A tryptophan on one strand of SycN, a chaperone protein from Yersinia enterocolitica, offers a binder both its broad ring and its backbone. The site around it combines a sheet surface with one side of a helix, and the design facing it is an 89-residue minibinder.

The target sequence is: MSWIEPIISHFCQDLGVPTSSPLSPLIQLEMAQSGTLQLEQHGATLTLWLARSLAWHRCEDAMVKALTLTAAQKSGTLPLRAGWLGESQLVLFVSLDERSLTLPLLHQAFEQLLRLQQEVLAP

The starting binder is: MKIKEYKIKDLEELQELMSGKGSVVIVDEELEANISVMKKKDGTFRVLLVVMGEELYYKLDYVKNAKELEKILEEVGVKLKNVTVYKID

Predicted structure:
């Protein structure tokens, strides 16, 4: 929706990423340590996903941990999900309803994805 | 990369999603079950299943098609009509 574009633009500015108007339906941000963040607008939904390449021998254990950590519903957390991209990329994602989107919610979603990735990859 | 959400009606739809490019994650929110399905180069599918119950249940298995996957889902009580399927490609 066009009314959420200022929220997304402000979020990108907070991360140090300039945006143009009008915003692409798919925005991609590369991060040095956490991989690729993408924001995709589709219908009434904004999806954030965070993808990171893993060494092949780490992929099974990481995915089991990610599926375990995302299976139980926790009060006060967003419904994060996990999956693969290709053979070796761990993908963590969450979908947000555009009708209730706020800048704090968008930051919360990003922070929860980062925290989940850190927990999945911790020894 | 795209992530798309599906509510599937039958095994044929599941087979089509599994066979296509990318991977599949099946979620049953009521049972707190997550199933990751990844197509291997040899045409079989690697299945990682997690169910949160009184104790964690985890299974790694390999299946040839959606029909064999459905047997694994039935063992834990997951029904296709009750799940959300995410396609990641």
């Amino acid at each position: 929706m066009s009314w959420i574009e200022p929220i997304i633009s402000h979020f990108c500015q907070d991360l140090g990423v300039p945006t143009s108007s009008p915003l692409s339906p798919l925005i991609q941000l590369e991060m040095a340590q956490s991989g690729t963040l993408q924001l995709e607008q589709h219908g009434a939904t904004l999806t954030l996903w965070l993808a990171r390449s893993l060494a092949w021998h780490r992929c099974e254990d990481a995915m089991v941990k990610a599926l375990t950590l995302t299976a139980a519903q926790k009060s006060g957390t967003l419904p994060l999900r996990a999956g693969w991209l290709g053979e070796s990329q761990l993908v963590l994602f969450v979908s947000l309803d555009e009708r209730s989107l706020t800048l704090p919610l968008l930051h919360q979603a990003f922070e929860q994805l980062l925290r989940l990735q850190q927990e999945v990859l911790a020894p | 990369m795209k992530i798309k959400e599906y509510k599937i009606k039958d095994l044929e739809e599941l087979q089509e999603l599994m066979s296509g490019k990318g991977s599949v994650v099946i979620v049953d929110e009521e049972l707190e079950a997550n199933i990751s399905v990844m197509k291997k180069k040899d045409g079989t599918f690697r299945v990682l299943l997690v169910v949160m119950g009184e104790e964690l249940y985890y299974k790694l298995d390999y299946v040839k098609n959606a029909k064999e996957l459905e047997k694994i889902l039935e063992e834990v009580g997951v029904k296709l009509k009750n799940v959300t399927v995410y396609k990641i490609d």

All structures and outcomes here are computed predictions, not measurements. Each mutant is compared with the baseline, meaning the best design so far.

The first mutant changes binder Ser36 to Ile and Val50 to Tyr, and its predicted affinity is far lower than the baseline's. In the starting design, Ser36 on strand 3 rests against target Met63 and Leu67, and Val50 on strand 4 against target Leu67 and Thr68. The mutant cannot be placed reliably on the target. Larger side chains plausibly crowd the helix, but neither mutation can be blamed alone, and both are dropped.

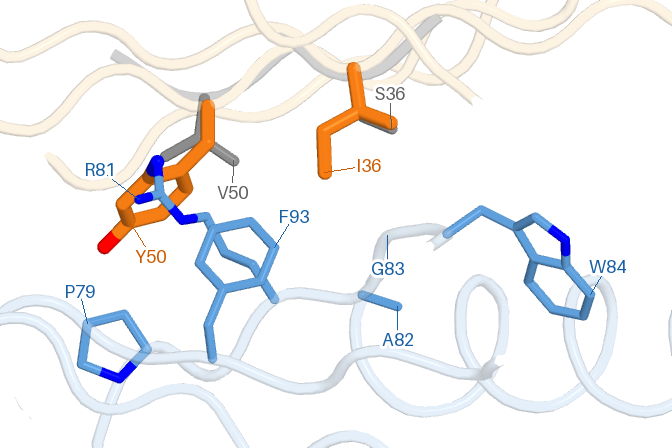
Ser36 to Ile and Val50 to Tyr, with the old binder overlaid on the new pose, old side chains gray, new ones orange, and target residues including Arg81, Trp84 and Phe93 blue. Each close-up shows one of several predicted models, with close polar atoms joined by dashes; the description keeps to bonds found in a majority of the models.

Were the binder to take on Glu32 to Tyr and Tyr86 to Asn, the expected result would be little change in binding. Position 32 trades contacts with target Ala72 and the Gln73 backbone for one with Ala71. Asn86, on strand 6, keeps target Phe93 but loses Arg81, which now forms a salt bridge with binder Glu5. Gains and losses may cancel, and the baseline stays.

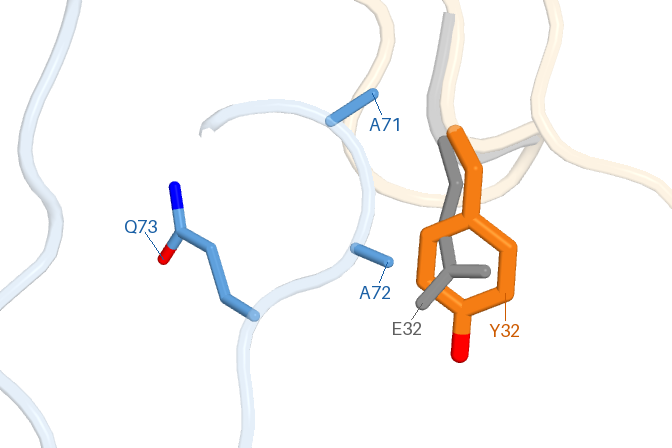
Glu32 to Tyr, beside target Ala71, Ala72 and Gln73.

Against the baseline, Tyr86 to Gln alone loses heavily on predicted affinity. The tyrosine lies against target Arg81 and Phe93, whereas glutamine touches Phe93 and hydrogen-bonds to Arg81. Other contacts shift too, with binder Tyr58 leaving target Val64. An amide may be a poor substitute for the ring's broad surface, in which case Tyr32 or the Glu5 salt bridge perhaps compensates in the Asn86 mutant. Tyr86 is retained.

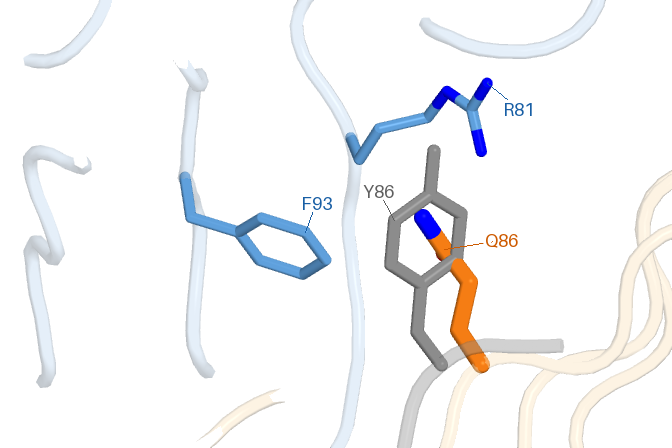
Tyr86 to Gln, with target Arg81 and Phe93.

In the model, Glu5 to Lys with Asn34 to Gln renders the binder much less sticky toward the target. Position 5 has no stable partner in either form. Asn34, on strand 3, hydrogen-bonds to target Thr70 and the Leu67 backbone. Glutamine keeps these bonds and adds one to the Thr70 backbone, yet binder Met38 comes away from target Trp84. The longer side chain might displace the strand, though the contacts do not clearly explain so large a loss. Neither mutation is kept.

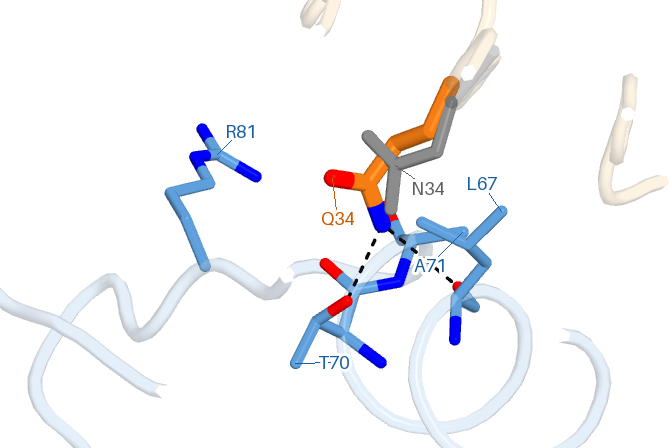
Asn34 to Gln, with target Leu67, Thr70, Ala71 and Arg81.

With Met1 to Gly and Lys2 to Ser, computed affinity is higher than the baseline's. Methionine lies on target Trp49, Leu85 and Val91, and glycine exchanges this packing for a backbone hydrogen bond to target Gln38. Position 2 only grazes the target before and after. A more flexible terminus may settle better against the target's sheet, although the two effects cannot be separated. This mutant becomes the baseline.

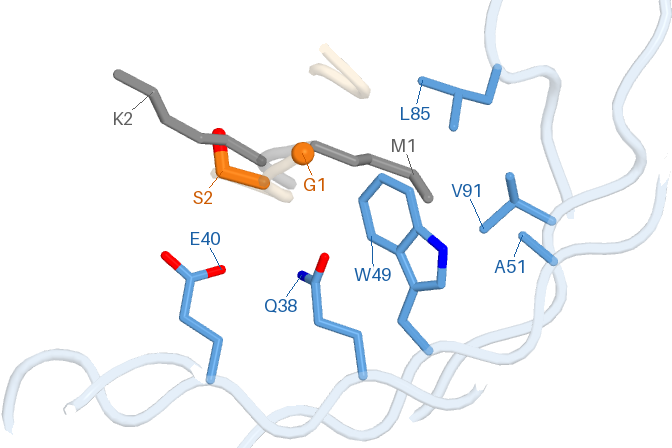
Met1 to Gly and Lys2 to Ser, near target Gln38, Glu40, Trp49, Leu85 and Val91.

Changing Met52 to Asn and Leu60 to Ile would, by prediction, improve binding. Met52, on strand 4, leans on target Thr68 and Ala71, while asparagine hydrogen-bonds to the Thr68 backbone. Carbonyls near the end of a helix often lack partners, so an amide is a reasonable fit. On strand 5, Ile60 sits against target Glu60, which leucine hardly reaches. Either mutation could supply the gain, and both are carried forward.

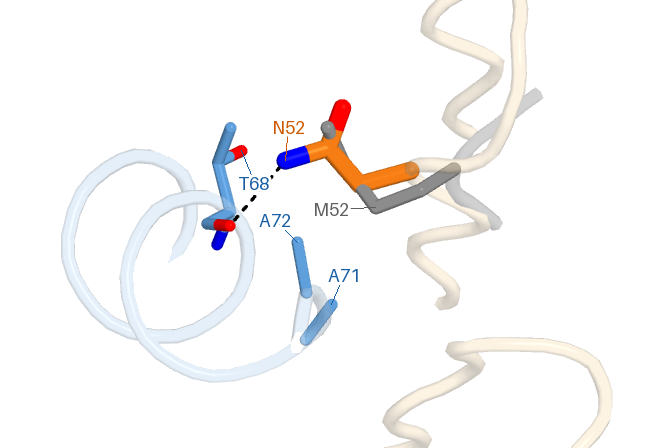
Met52 to Asn, beside target Thr68, Ala71 and Ala72.

Set against this baseline, Lys4 to Arg wins on modelled affinity. The lysine, on strand 1, makes no lasting target contact, but arginine forms a salt bridge with target Glu40 and lies against His42. Its flat, charged guanidinium group can serve both a carboxylate and a ring, which probably explains the gain even as binder Asn52 loses its hydrogen bond. Arg4 joins the baseline.

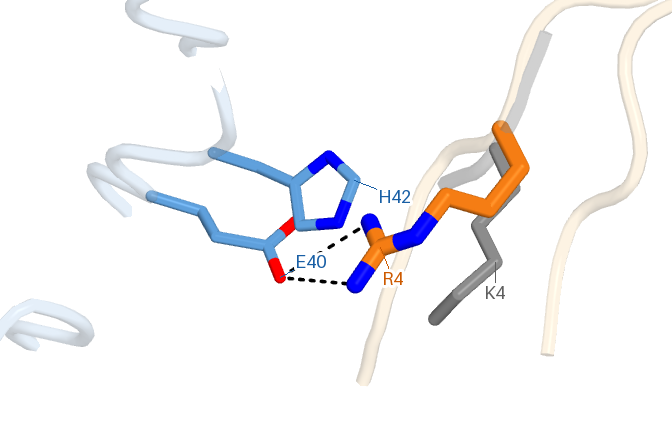
Lys4 to Arg, with target Glu40 and His42.

Glu32 to Val with Arg46 to Ile leaves the binder about as sticky as before in the prediction. Valine keeps target Ala71 but gives up Ala72 and the Gln73 backbone. On strand 4, isoleucine replaces the salt bridge to target Glu60 with simple packing. New contacts elsewhere, including binder Val25 on target Phe93, may offset these losses. The baseline is unchanged.

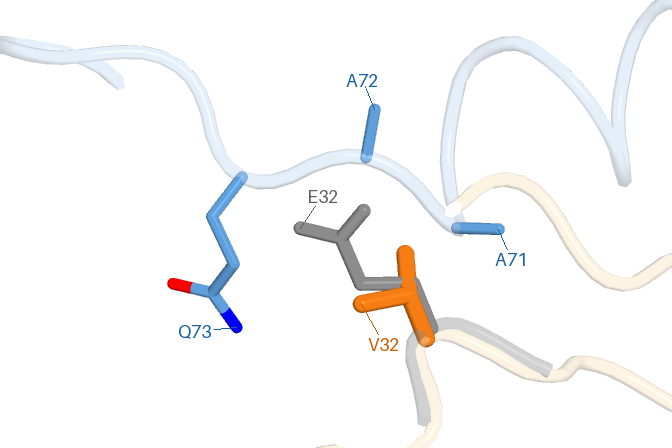
Glu32 to Val, near target Ala71, Ala72 and Gln73.

For Ser2 to Tyr with Met38 to Leu, predicted affinity is about the same as the baseline's. Even a large ring at position 2 only brushes the target. Leucine, on strand 3, preserves methionine's contacts with target Trp84 and Glu87 and adds Gly86, suggesting that either hydrophobic side chain can cover the tryptophan. Neither mutation is adopted.

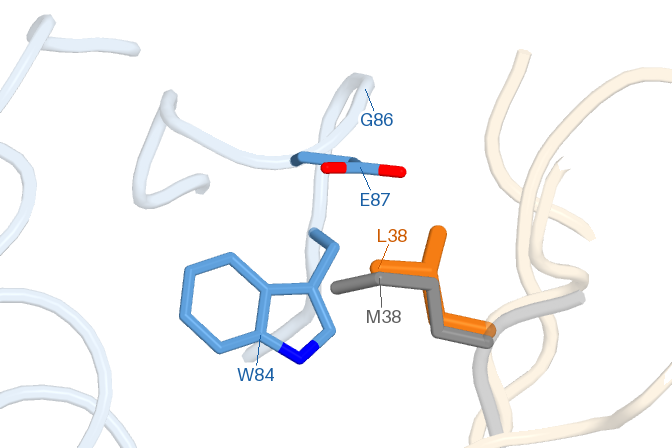
Met38 to Leu, with target Trp84, Gly86 and Glu87.

Were the binder to carry Gly1 to Ser and Ile88 to Phe, a large loss of binding would be expected. Serine touches target Trp49 but lacks glycine's backbone bond to Gln38. On strand 6, phenylalanine keeps isoleucine's contacts with target Gly83 and Phe93 and adds Trp49 and Val91, while binder Ile3 loses target Thr47. The ring may be too bulky, or the terminal bond may matter; extra contacts do not guarantee a better fit. Both mutations are discarded.

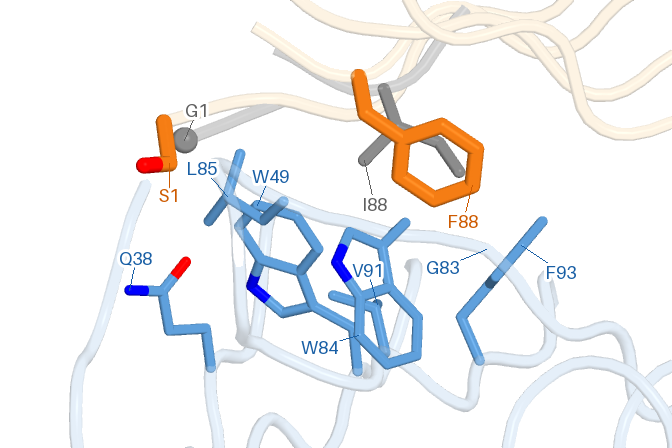
Ile88 to Phe and Gly1 to Ser, among target residues including Gln38, Trp49, Gly83, Val91 and Phe93.

Against the baseline, Asn52 to Tyr roughly ties on computed affinity. In this baseline the asparagine only skims target Ala71 and Ala72. Tyrosine settles onto both, but binder Glu32 loses them and shifts to target Gln73, so one residue seems merely to take over from another. Asn52 stays.

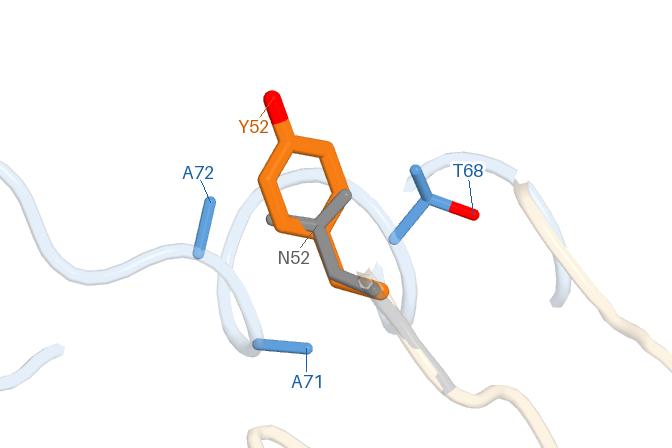
Asn52 to Tyr, beside target Thr68, Ala71 and Ala72.

As modelled, Arg4 to Lys with Asn34 to Arg makes the binder far less sticky. No trustworthy bound arrangement emerges, so the new contacts are unknown. The first mutation removes the arginine that engages target Glu40 and His42, and the second puts a long, charged side chain where a small amide meets target Leu67 and Thr70. Both plausibly hurt, and neither is kept.

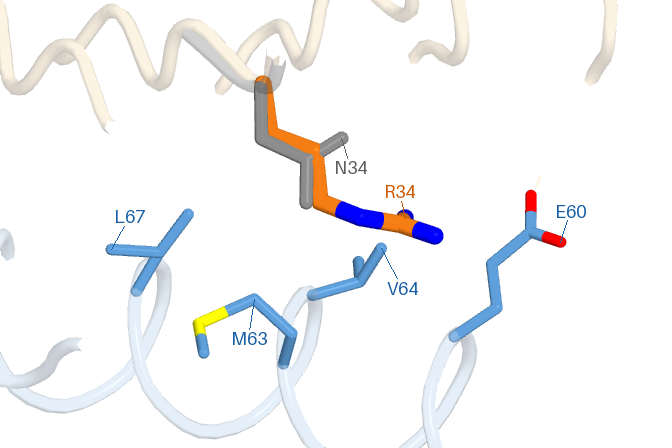
Asn34 to Arg, with the old binder overlaid on the new pose and target Glu60, Met63, Val64 and Leu67 drawn.

With Glu32 to Asn and Arg46 to Lys, predicted affinity is slightly higher than the baseline's. Asn32 gives up the bond to the target's Gln73 backbone and scarcely reaches Ala71 and Ala72. Lys46 preserves the salt bridge to target Glu60 and also rests against that residue. Elsewhere, the binder's Ile3 backbone bonds to target Glu40, and binder Asn52 regains the target's Thr68 backbone. Any of these could account for the small gain, and both mutations enter the baseline.

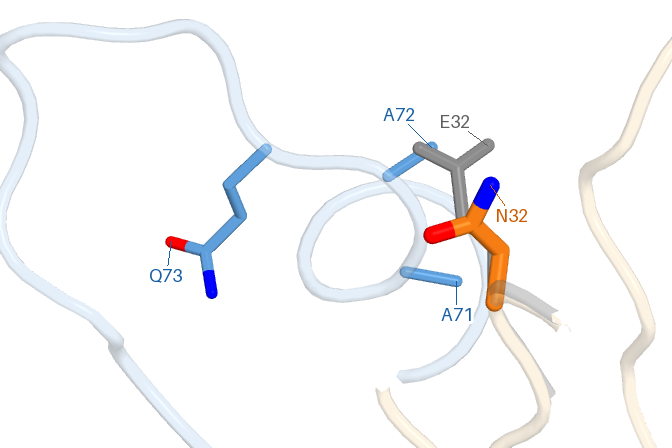
Glu32 to Asn, with target Ala71, Ala72 and Gln73.

Taking on Lys40 to Arg and Ile88 to His would be expected to weaken binding. Position 40 loses its faint contact with target Glu87. Histidine keeps target Trp49 and reaches Leu85 but leaves Gly83 and Phe93, while binder Gly1 and Ile3 lose their backbone bonds. A polar ring probably suits this hydrophobic patch poorly, though its effect is not isolated. The baseline stands.

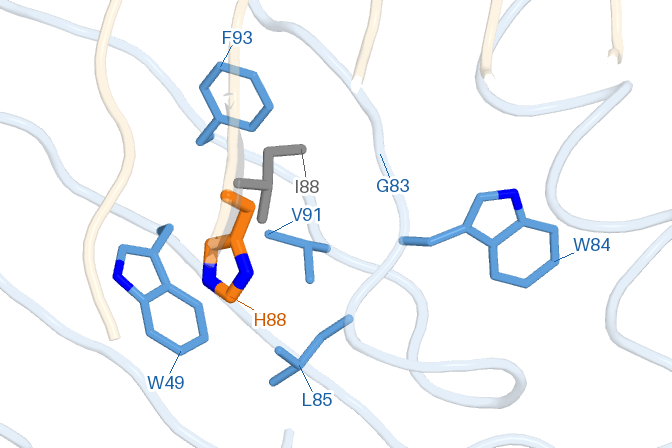
Ile88 to His, among target Trp49, Gly83, Trp84, Leu85, Val91 and Phe93.

The best design overall carries Met1 to Gly, Lys2 to Ser, Lys4 to Arg, Glu32 to Asn, Arg46 to Lys, Met52 to Asn and Leu60 to Ile. It is predicted to bind far better than the start, with a confidently modelled interface.

Its sequence is: GSIREYKIKDLEELQELMSGKGSVVIVDEELNANISVMKKKDGTFKVLLVVNGEELYYKIDYVKNAKELEKILEEVGVKLKNVTVYKID

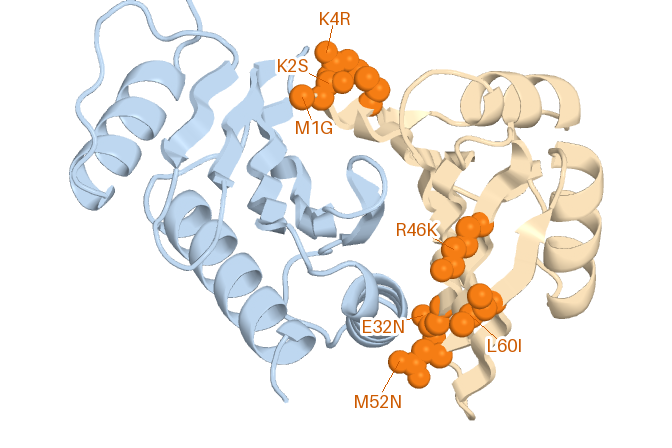
The whole final complex, with the target pale blue, the binder pale orange, and side chains that differ from the start as orange spheres.

On the target's sheet, the predictions favor binder Arg4 facing target Glu40 and His42, and a small-residue terminus whose backbone can reach target Gln38. They favor aliphatic side chains at binder positions 3 and 88 over target Trp49 and Phe93, with binder Tyr86 against target Arg81 and Phe93. Target Trp84 appears to accept either methionine or leucine from binder position 38.

Along the target's helix, the favored binder has compact residues at 36 and 50, asparagine at 34, and Lys46 and Ile60 meeting target Glu60. Binder positions 2, 32 and 52 tolerate varied side chains. The predictions argue against glutamine at 86 and, less certainly because these mutations come in pairs, against longer side chains at 34, added bulk at 36 and 50, and rings at 88.